# Sequence edits in a minibinder against the acyl-CoA thioesterase YigI

The target is YigI, a bacterial medium/long-chain acyl-CoA thioesterase.

Target sequence: MKLSLPFLEHIGAELVSLSPEEAVLMIDVRDYHLQHLGYVHGGVISSLADNTGWYAVVANLPEDRTSVTIEIKVNYLKPAERGELVAKGKVLKMGKRVAFAVVEVWQGSELVAYATGTYAVLEFRSS

Starting minibinder sequence: MSEEKRELFRQAERLFEALEREFPGQPGVESARRIVEYLIGEGYSEAARDLMAELRVARRLLLQ

Predicted complex (target, then binder):
Amino acid sequence: MKLSLPFLEHIGAELVSLSPEEAVLMIDVRDYHLQHLGYVHGGVISSLADNTGWYAVVANLPEDRTSVTIEIKVNYLKPAERGELVAKGKVLKMGKRVAFAVVEVWQGSELVAYATGTYAVLEFRSS
Amino acid sequence: MSEEKRELFRQAERLFEALEREFPGQPGVESARRIVEYLIGEGYSEAARDLMAELRVARRLLLQ
């Protein structure tokens, strides 16, 4: 299955690595990622976390299945700044119809956020 | 270490022993444990409780 996400490309997110054990995405944060106080906008972090969890789930699916997000819950622990953000997503459990993933968001050695997500497991539909 | 932190660590231990037994080899279990233990150690007690509660709900749903 092809993993092309135009929104992630638009905000400058890159897939660093992908395996059944872990998905890693990164953003090199620019000025347009920042909120009014000069820290990374929470929406950037939540988008990165959501998509990283999605990649982790999809990496554990056969090619005739896909996934969509049901819920993402992000906890912002520390403000993040310009520079590199790295998100690491891992599946906690692949259920029959729902998967649960955990995402860590790092800046350097600092855990700046974490997320939990539930993702629907769907069959591809042919027309 | 405060008695509150000790109690939270005991709750986390029980939860993750169950998750590791029920979902062996799942890398997200170890990540979740690391996050919970970090939250407890840094004094984010409400966040730790919330995450553990969320994991208990997910555990119930995913065993079905």

The structures and the binding outcomes below are all computed, not measured, and any of them could be wrong.

## A47V, L51A and L62Y

A47V, L51A and L62Y, all in binder helix 3: predicted to be a far worse binder. The parent sequence stays as it was. Before the edits, L51 packs against the target's Y114, L62 lies against K93 and F100, and A47 only grazes Y114. The mutant's modelled complex is too uncertain to show what replaces these contacts. One plausible factor is L51A, which removes most of a nonpolar side chain facing an aromatic ring, but the edits are not separated.

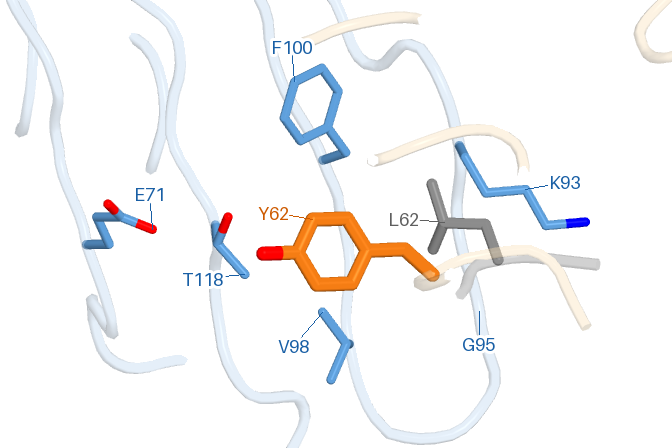
Close-up of L62Y near target residues K93, V98 and F100, with the old side chain in gray, the new one in orange and the target's residues in blue. These views use one predicted model apiece and draw its polar contacts as dashes; the text follows the consensus of the predictions, so the two can differ.

## S31K and R34N

The paired edits S31K and R34N, in binder helix 2, seem to hurt binding in the prediction. The parent sequence is kept. In it, S31 hydrogen-bonds to the target's E104, and R34 forms a salt bridge with the same residue while sitting close to the like-charged K90. The mutant's placement on the target is unreliable, so its new contacts cannot be read. Asparagine carries no charge, so losing the R34 salt bridge may contribute.

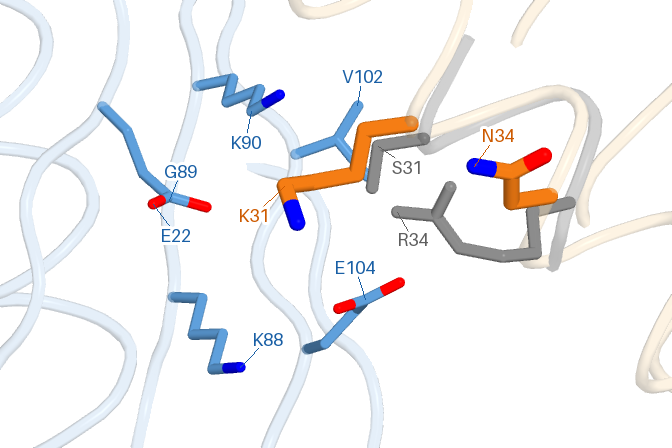
Close-up of S31K and R34N near target residues K90, V102 and E104.

## F23E, I35K and L62K

Variant F23E, I35K, L62K, scored against the target: a large predicted loss in affinity. None of the edits is carried forward. In the parent sequence, F23 in a loop packs on the target's L92 and K93, I35 in helix 2 packs on E104 and Y114, and L62 in helix 3 packs on K93 and F100. The model does not settle on a dependable arrangement for the mutant. Each edit puts a charge where a nonpolar side chain was packed, which is probably unfavorable.

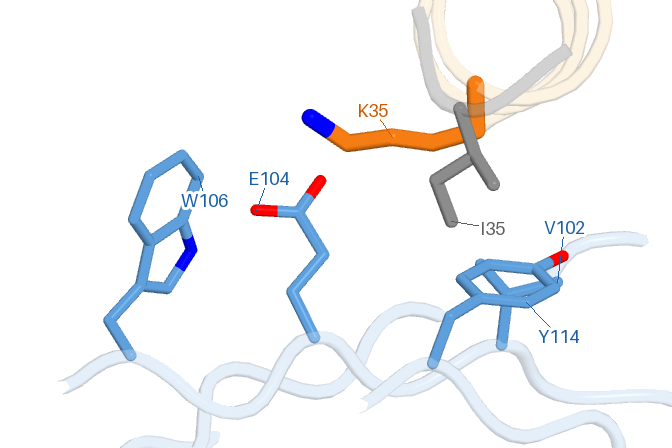
Close-up of I35K near target residues V102, E104, W106 and Y114.

## V29M and Y44F

Predicted binding of the target after V29M and Y44F deteriorates. The parent sequence is unchanged. V29, in binder helix 2, packs on the target's L92, while Y44, in a loop, makes only marginal contact with L77. The mutant's interface is not modelled with enough confidence to compare. Methionine is longer and more flexible than valine, so it may fit less well against L92, though Y44F could equally be involved.

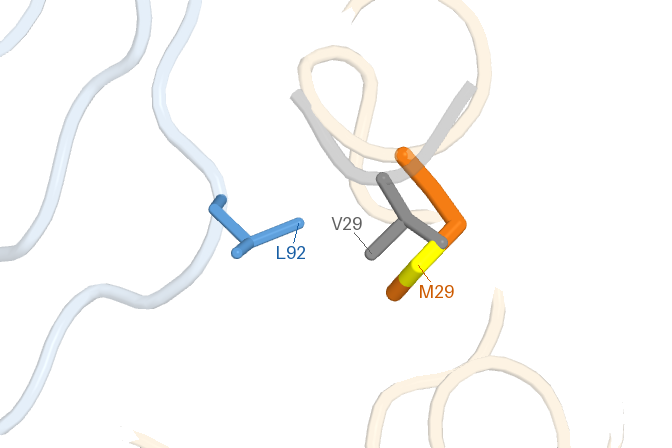
Close-up of V29M near target residue L92.

## E22D and L61I

For this binder, E22D and L61I together help binding, by a large margin in the prediction. Both are carried forward into the parent sequence. E22 is in helix 1 and L61 in helix 3, and neither has a lasting contact with the target before or after the edit. Both changes are conservative: aspartate keeps the negative charge of glutamate, and isoleucine stays nonpolar. The contacts do not explain the gain, nor do they show which edit matters.

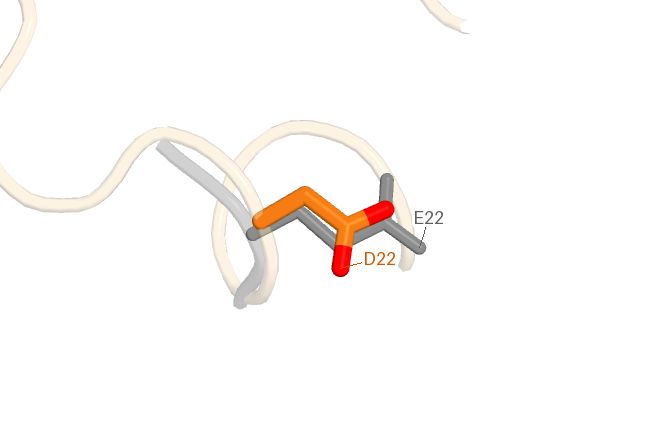
Close-up of E22D, with no target residue close enough to be drawn.

## D50S and E54R

D50S and E54R, both in binder helix 3: a far worse binder, as predicted. The parent sequence keeps D50 and E54, which both form salt bridges with the target's K73. E54 also packs on F100 and T116 and hydrogen-bonds to T116. In the mutant, S50 retains only a hydrogen bond to K73. R54 still packs on F100 and T116, but its salt bridge is now with E71 and its hydrogen bond with T118. The likely cost is electrostatic, since both negative charges facing K73 are gone.

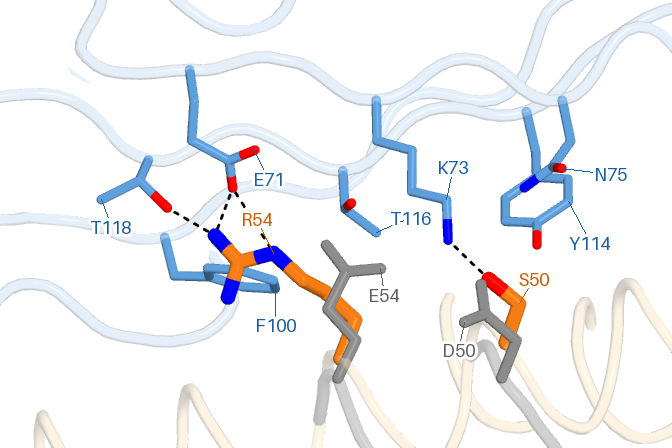
Close-up of D50S and E54R near target residues E71, K73, F100, T116 and T118.

## V36A, E37D and E54D

V36A, E37D and E54D, taken together, seem to hurt binding in the prediction. The parent sequence stands. V36 and E37, in helix 2, have no lasting contact with the target in either version. At position 54 in helix 3, aspartate keeps the salt bridge with the target's K73 but loses the packing on F100 and T116 and the hydrogen bond to T116. The backbone of A47 gains a hydrogen bond to Y114. Aspartate's shorter side chain may explain the lost contacts, but not necessarily the whole outcome.

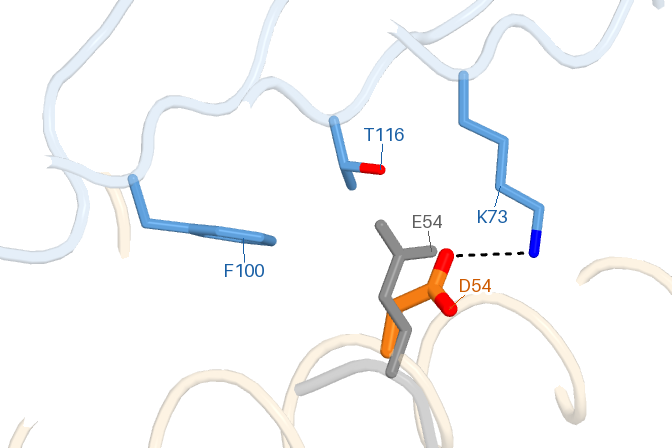
Close-up of E54D near target residues K73, F100 and T116.

## F23M and I35E

Variant F23M, I35E, scored against the target: a large predicted loss in affinity. Neither edit is kept. The parent sequence has F23 packed on the target's L92 and K93, and I35 packed on E104 and Y114. No trustworthy arrangement emerges for the mutant. A charge at position 35 again replaces a packed nonpolar side chain, this time a negative one, and burying it is probably costly. The share due to F23M is unknown.

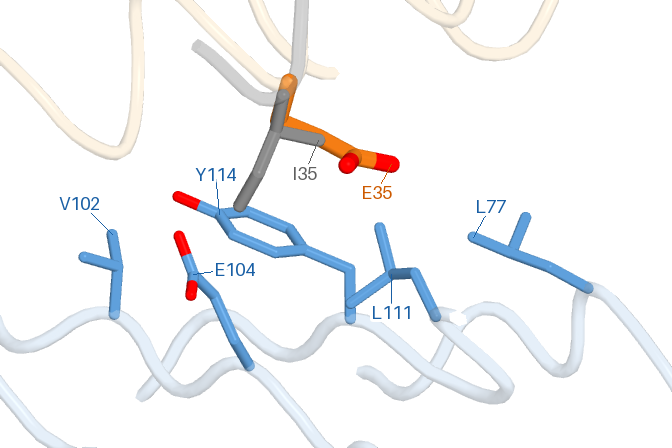
Close-up of I35E near target residues L77, E104, L111 and Y114.

## E37D, G41E and E54D

Predicted binding of the target after E37D, G41E and E54D remains comparable. The parent sequence is retained. Positions 37 and 41, in helix 2, have no lasting target contact before or after. D54 holds the salt bridge with K73 but gives up E54's contacts with F100 and T116, and L55 no longer packs on F100. E37D and E54D also appeared in the mutant with V36A, which was predicted to be worse, so those two edits need not be harmful in themselves. The contacts do not explain the difference.

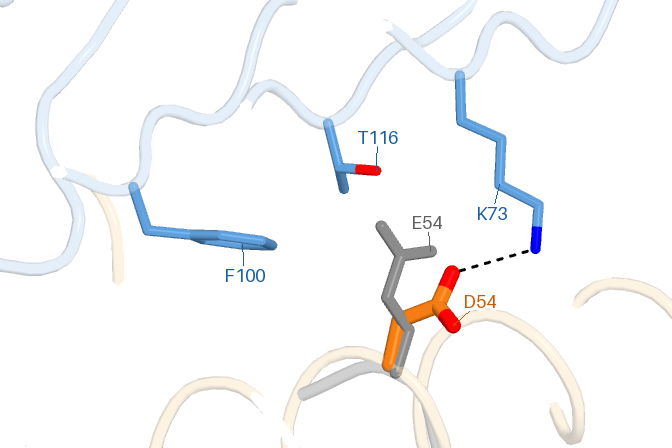
Close-up of E54D, in the mutant with G41E, near target residues K73, F100 and T116.

## L39V and G41E

For this binder, L39V and G41E together are predicted to be binding-neutral. The parent sequence continues with L39 and G41. Both positions are in helix 2. L39 packs on the target's L77 and Y114, and V39 does the same, while position 41 stays clear of lasting contact. Valine is smaller than leucine but still nonpolar, which probably lets it serve the same role here.

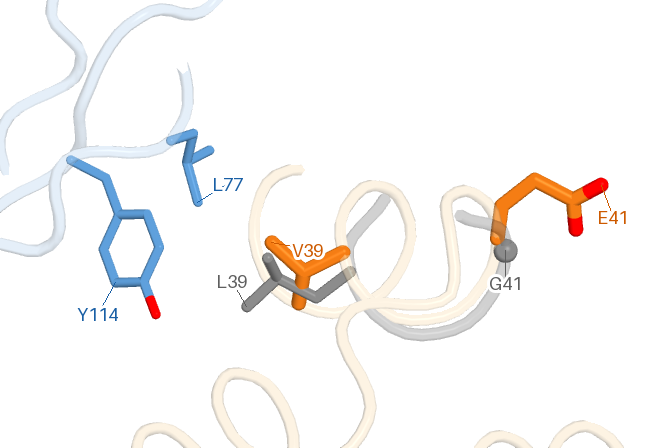
Close-up of L39V and G41E near target residues L77 and Y114.

## S31F and L55Y

S31F in helix 2 and L55Y in helix 3: a far worse binder, as predicted. The parent sequence is not altered. In it, S31 hydrogen-bonds to the target's E104 and L55 packs on F100. The mutant's modelled interface is too uncertain to interpret. Phenylalanine is much bulkier than serine, as lysine was in the earlier S31K mutant, so limited room at position 31 is a possible reason. L55Y may also contribute.

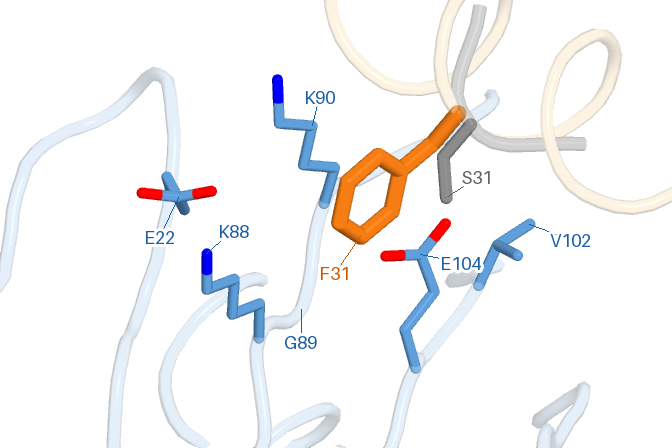
Close-up of S31F near target residues K88, K90, V102 and E104.

## V36A, L39I and E54A

V36A, L39I and E54A, taken together, seem to help binding in the prediction. All three enter the parent sequence. A36 remains without lasting target contact, and I39 packs on L77 and Y114 just as L39 did. A54 gives up the salt bridge with K73, the packing on F100 and the hydrogen bond to T116, keeping only its packing on T116. L55 also loses F100. Elsewhere, Y44's side chain hydrogen-bonds to the backbone of L77, A47 packs on N75, and A47's backbone hydrogen-bonds to Y114. These new contacts may outweigh the losses, but no single edit can be credited.

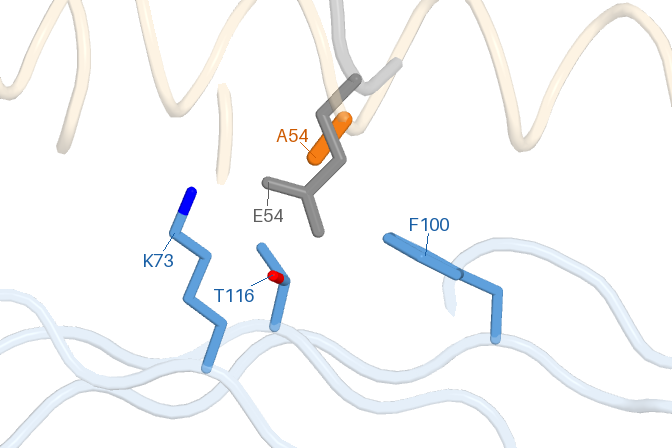
Close-up of E54A near target residues K73, F100 and T116.

## F23Y and Q26F

Variant F23Y, Q26F, scored against the target: a large predicted loss in affinity. The parent sequence keeps F23 and Q26. Both sit in the loop before helix 2, with F23 packed on the target's L92 and K93 and Q26 on L92. The mutant has no dependable modelled placement. Of the residues tried at position 23, only phenylalanine is both aromatic and free of polar groups, which may be what suits this spot. Q26F remains an alternative cause.

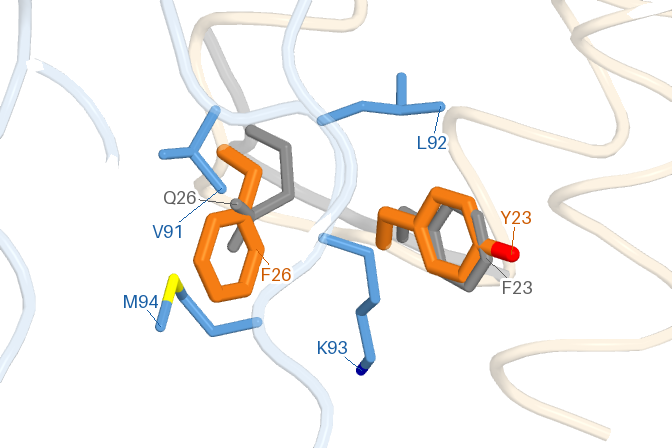
Close-up of F23Y and Q26F near target residues V91, L92, K93 and M94.

## A58V and I61V

Predicted binding of the target after A58V and I61V, both in helix 3, deteriorates sharply. The parent sequence is unchanged. V58 still packs on F100, as A58 did, while V61 loses I61's faint contact with V98. S31 gains packing on K90, but Y44's hydrogen bond to the backbone of L77, A54's packing on T116 and L55's packing on L92 all disappear. Valine's extra bulk at position 58 may disturb the fit, though I61V is not ruled out.

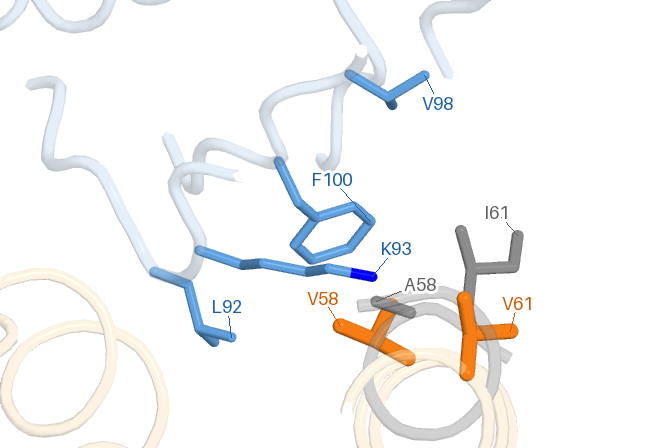
Close-up of A58V and I61V near target residues L92, K93, V98 and F100.

## I39V and Y44K

For this binder, I39V in helix 2 and Y44K in the following loop together help binding, according to the prediction. Both are carried forward. V39 still packs on the target's L77 but no longer on Y114. K44 keeps what Y44 had: packing on L77 and a side-chain hydrogen bond to its backbone. Y38 now packs on W106 and hydrogen-bonds to E110 and to the backbone of L111. These added contacts are a plausible source of the gain, but which edit brings them is unclear.

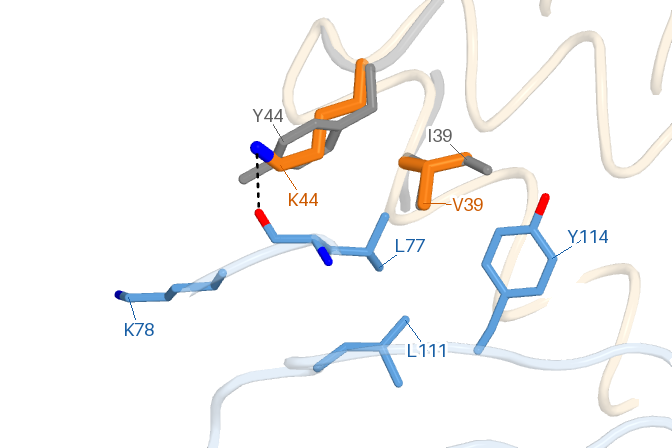
Close-up of I39V and Y44K near target residues L77, K78, L111 and Y114.

## A47Y, L55F and I61K

A47Y, L55F and I61K, all in helix 3: a far worse binder, as predicted. The parent sequence keeps all three original residues. Y47 adds packing on N75, L77 and Y114 and a hydrogen bond to the backbone of Y76, while F55 extends L55's packing on L92 to F100, V102 and T116. Yet K44 loses its contacts with L77, L51's backbone loses its hydrogen bond to Y114, and K61 no longer touches V98. The larger side chains may gain contact at their neighbors' expense.

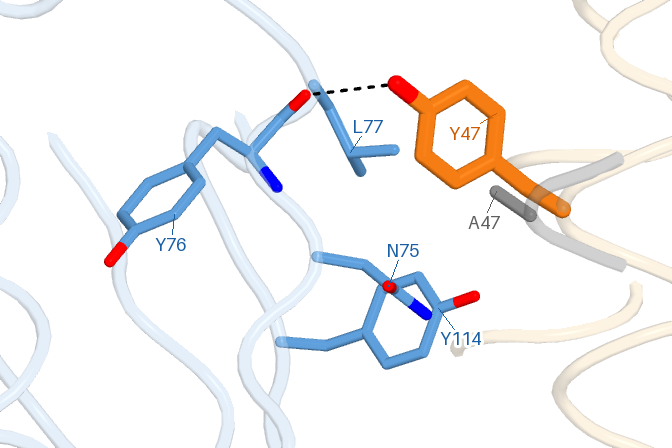
Close-up of A47Y near target residues N75, Y76, L77 and Y114.

## V39M, A47N and A58Y

V39M, A47N and A58Y, taken together, seem to hurt binding badly in the prediction. The parent sequence is retained. M39 regains packing on Y114, N47 contacts N75 and L77, and Y58 hydrogen-bonds to E71 and T116 while packing on L92, F100 and T116. In exchange, F23 loses L92, I35 loses E104, and Y38 loses W106. Tyrosine is far larger than alanine, so crowding at position 58 is a possible cause, though the edits are not separated.

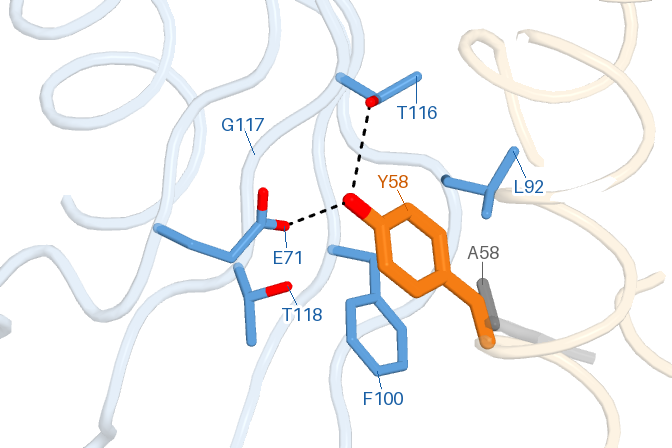
Close-up of A58Y near target residues E71, L92, F100, T116 and T118.

## The resulting design

The best design is the parent sequence reached with I39V and Y44K. Relative to the start it carries E22D, V36A, L39V, Y44K, E54A and L61I, and it is predicted to bind far better.

Final minibinder sequence: MSEEKRELFRQAERLFEALERDFPGQPGVESARRIAEYVIGEGKSEAARDLMAALRVARRILLQ

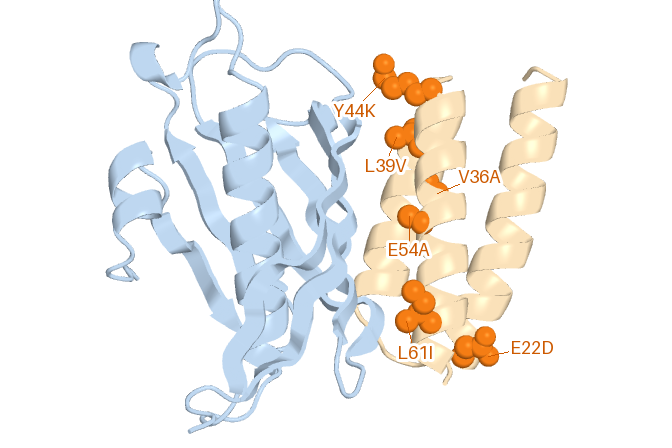
The whole final complex, with the target in pale blue, the binder in pale orange and the side chains that differ from the start as orange spheres.

## What this target wants from a binder

The predictions favor a nonpolar surface on the binder with a few well-placed polar contacts. F23 and V29 meet the target's L92, and I35 meets L111 and Y114. Charge at position 35 appears only in mutants predicted to be far worse, and so does every replacement of F23. Position 39 accepts leucine, isoleucine or valine against L77.

Around the target's E104, the predictions favor keeping S31 and R34: a small hydrogen-bonding residue and a positive charge. D50 is worth keeping opposite K73. Position 54 needs no charge of its own while D50 is present, and alanine there belongs to a favored combination. Y38 offers contacts with W106, E110 and L111, and K44 can hold the backbone of L77.

On helix 3, the predictions favor small residues at A47 and A58 and leucine at L51, L55 and L62. Larger side chains at 47 and 58 can add contacts and still accompany a large predicted loss. Most of these edits were tested in combination, so the advice for any single position remains tentative. The gain with E22D and L61I is also a reminder that changes without lasting target contact can matter in the predictions, for reasons the contacts do not reveal.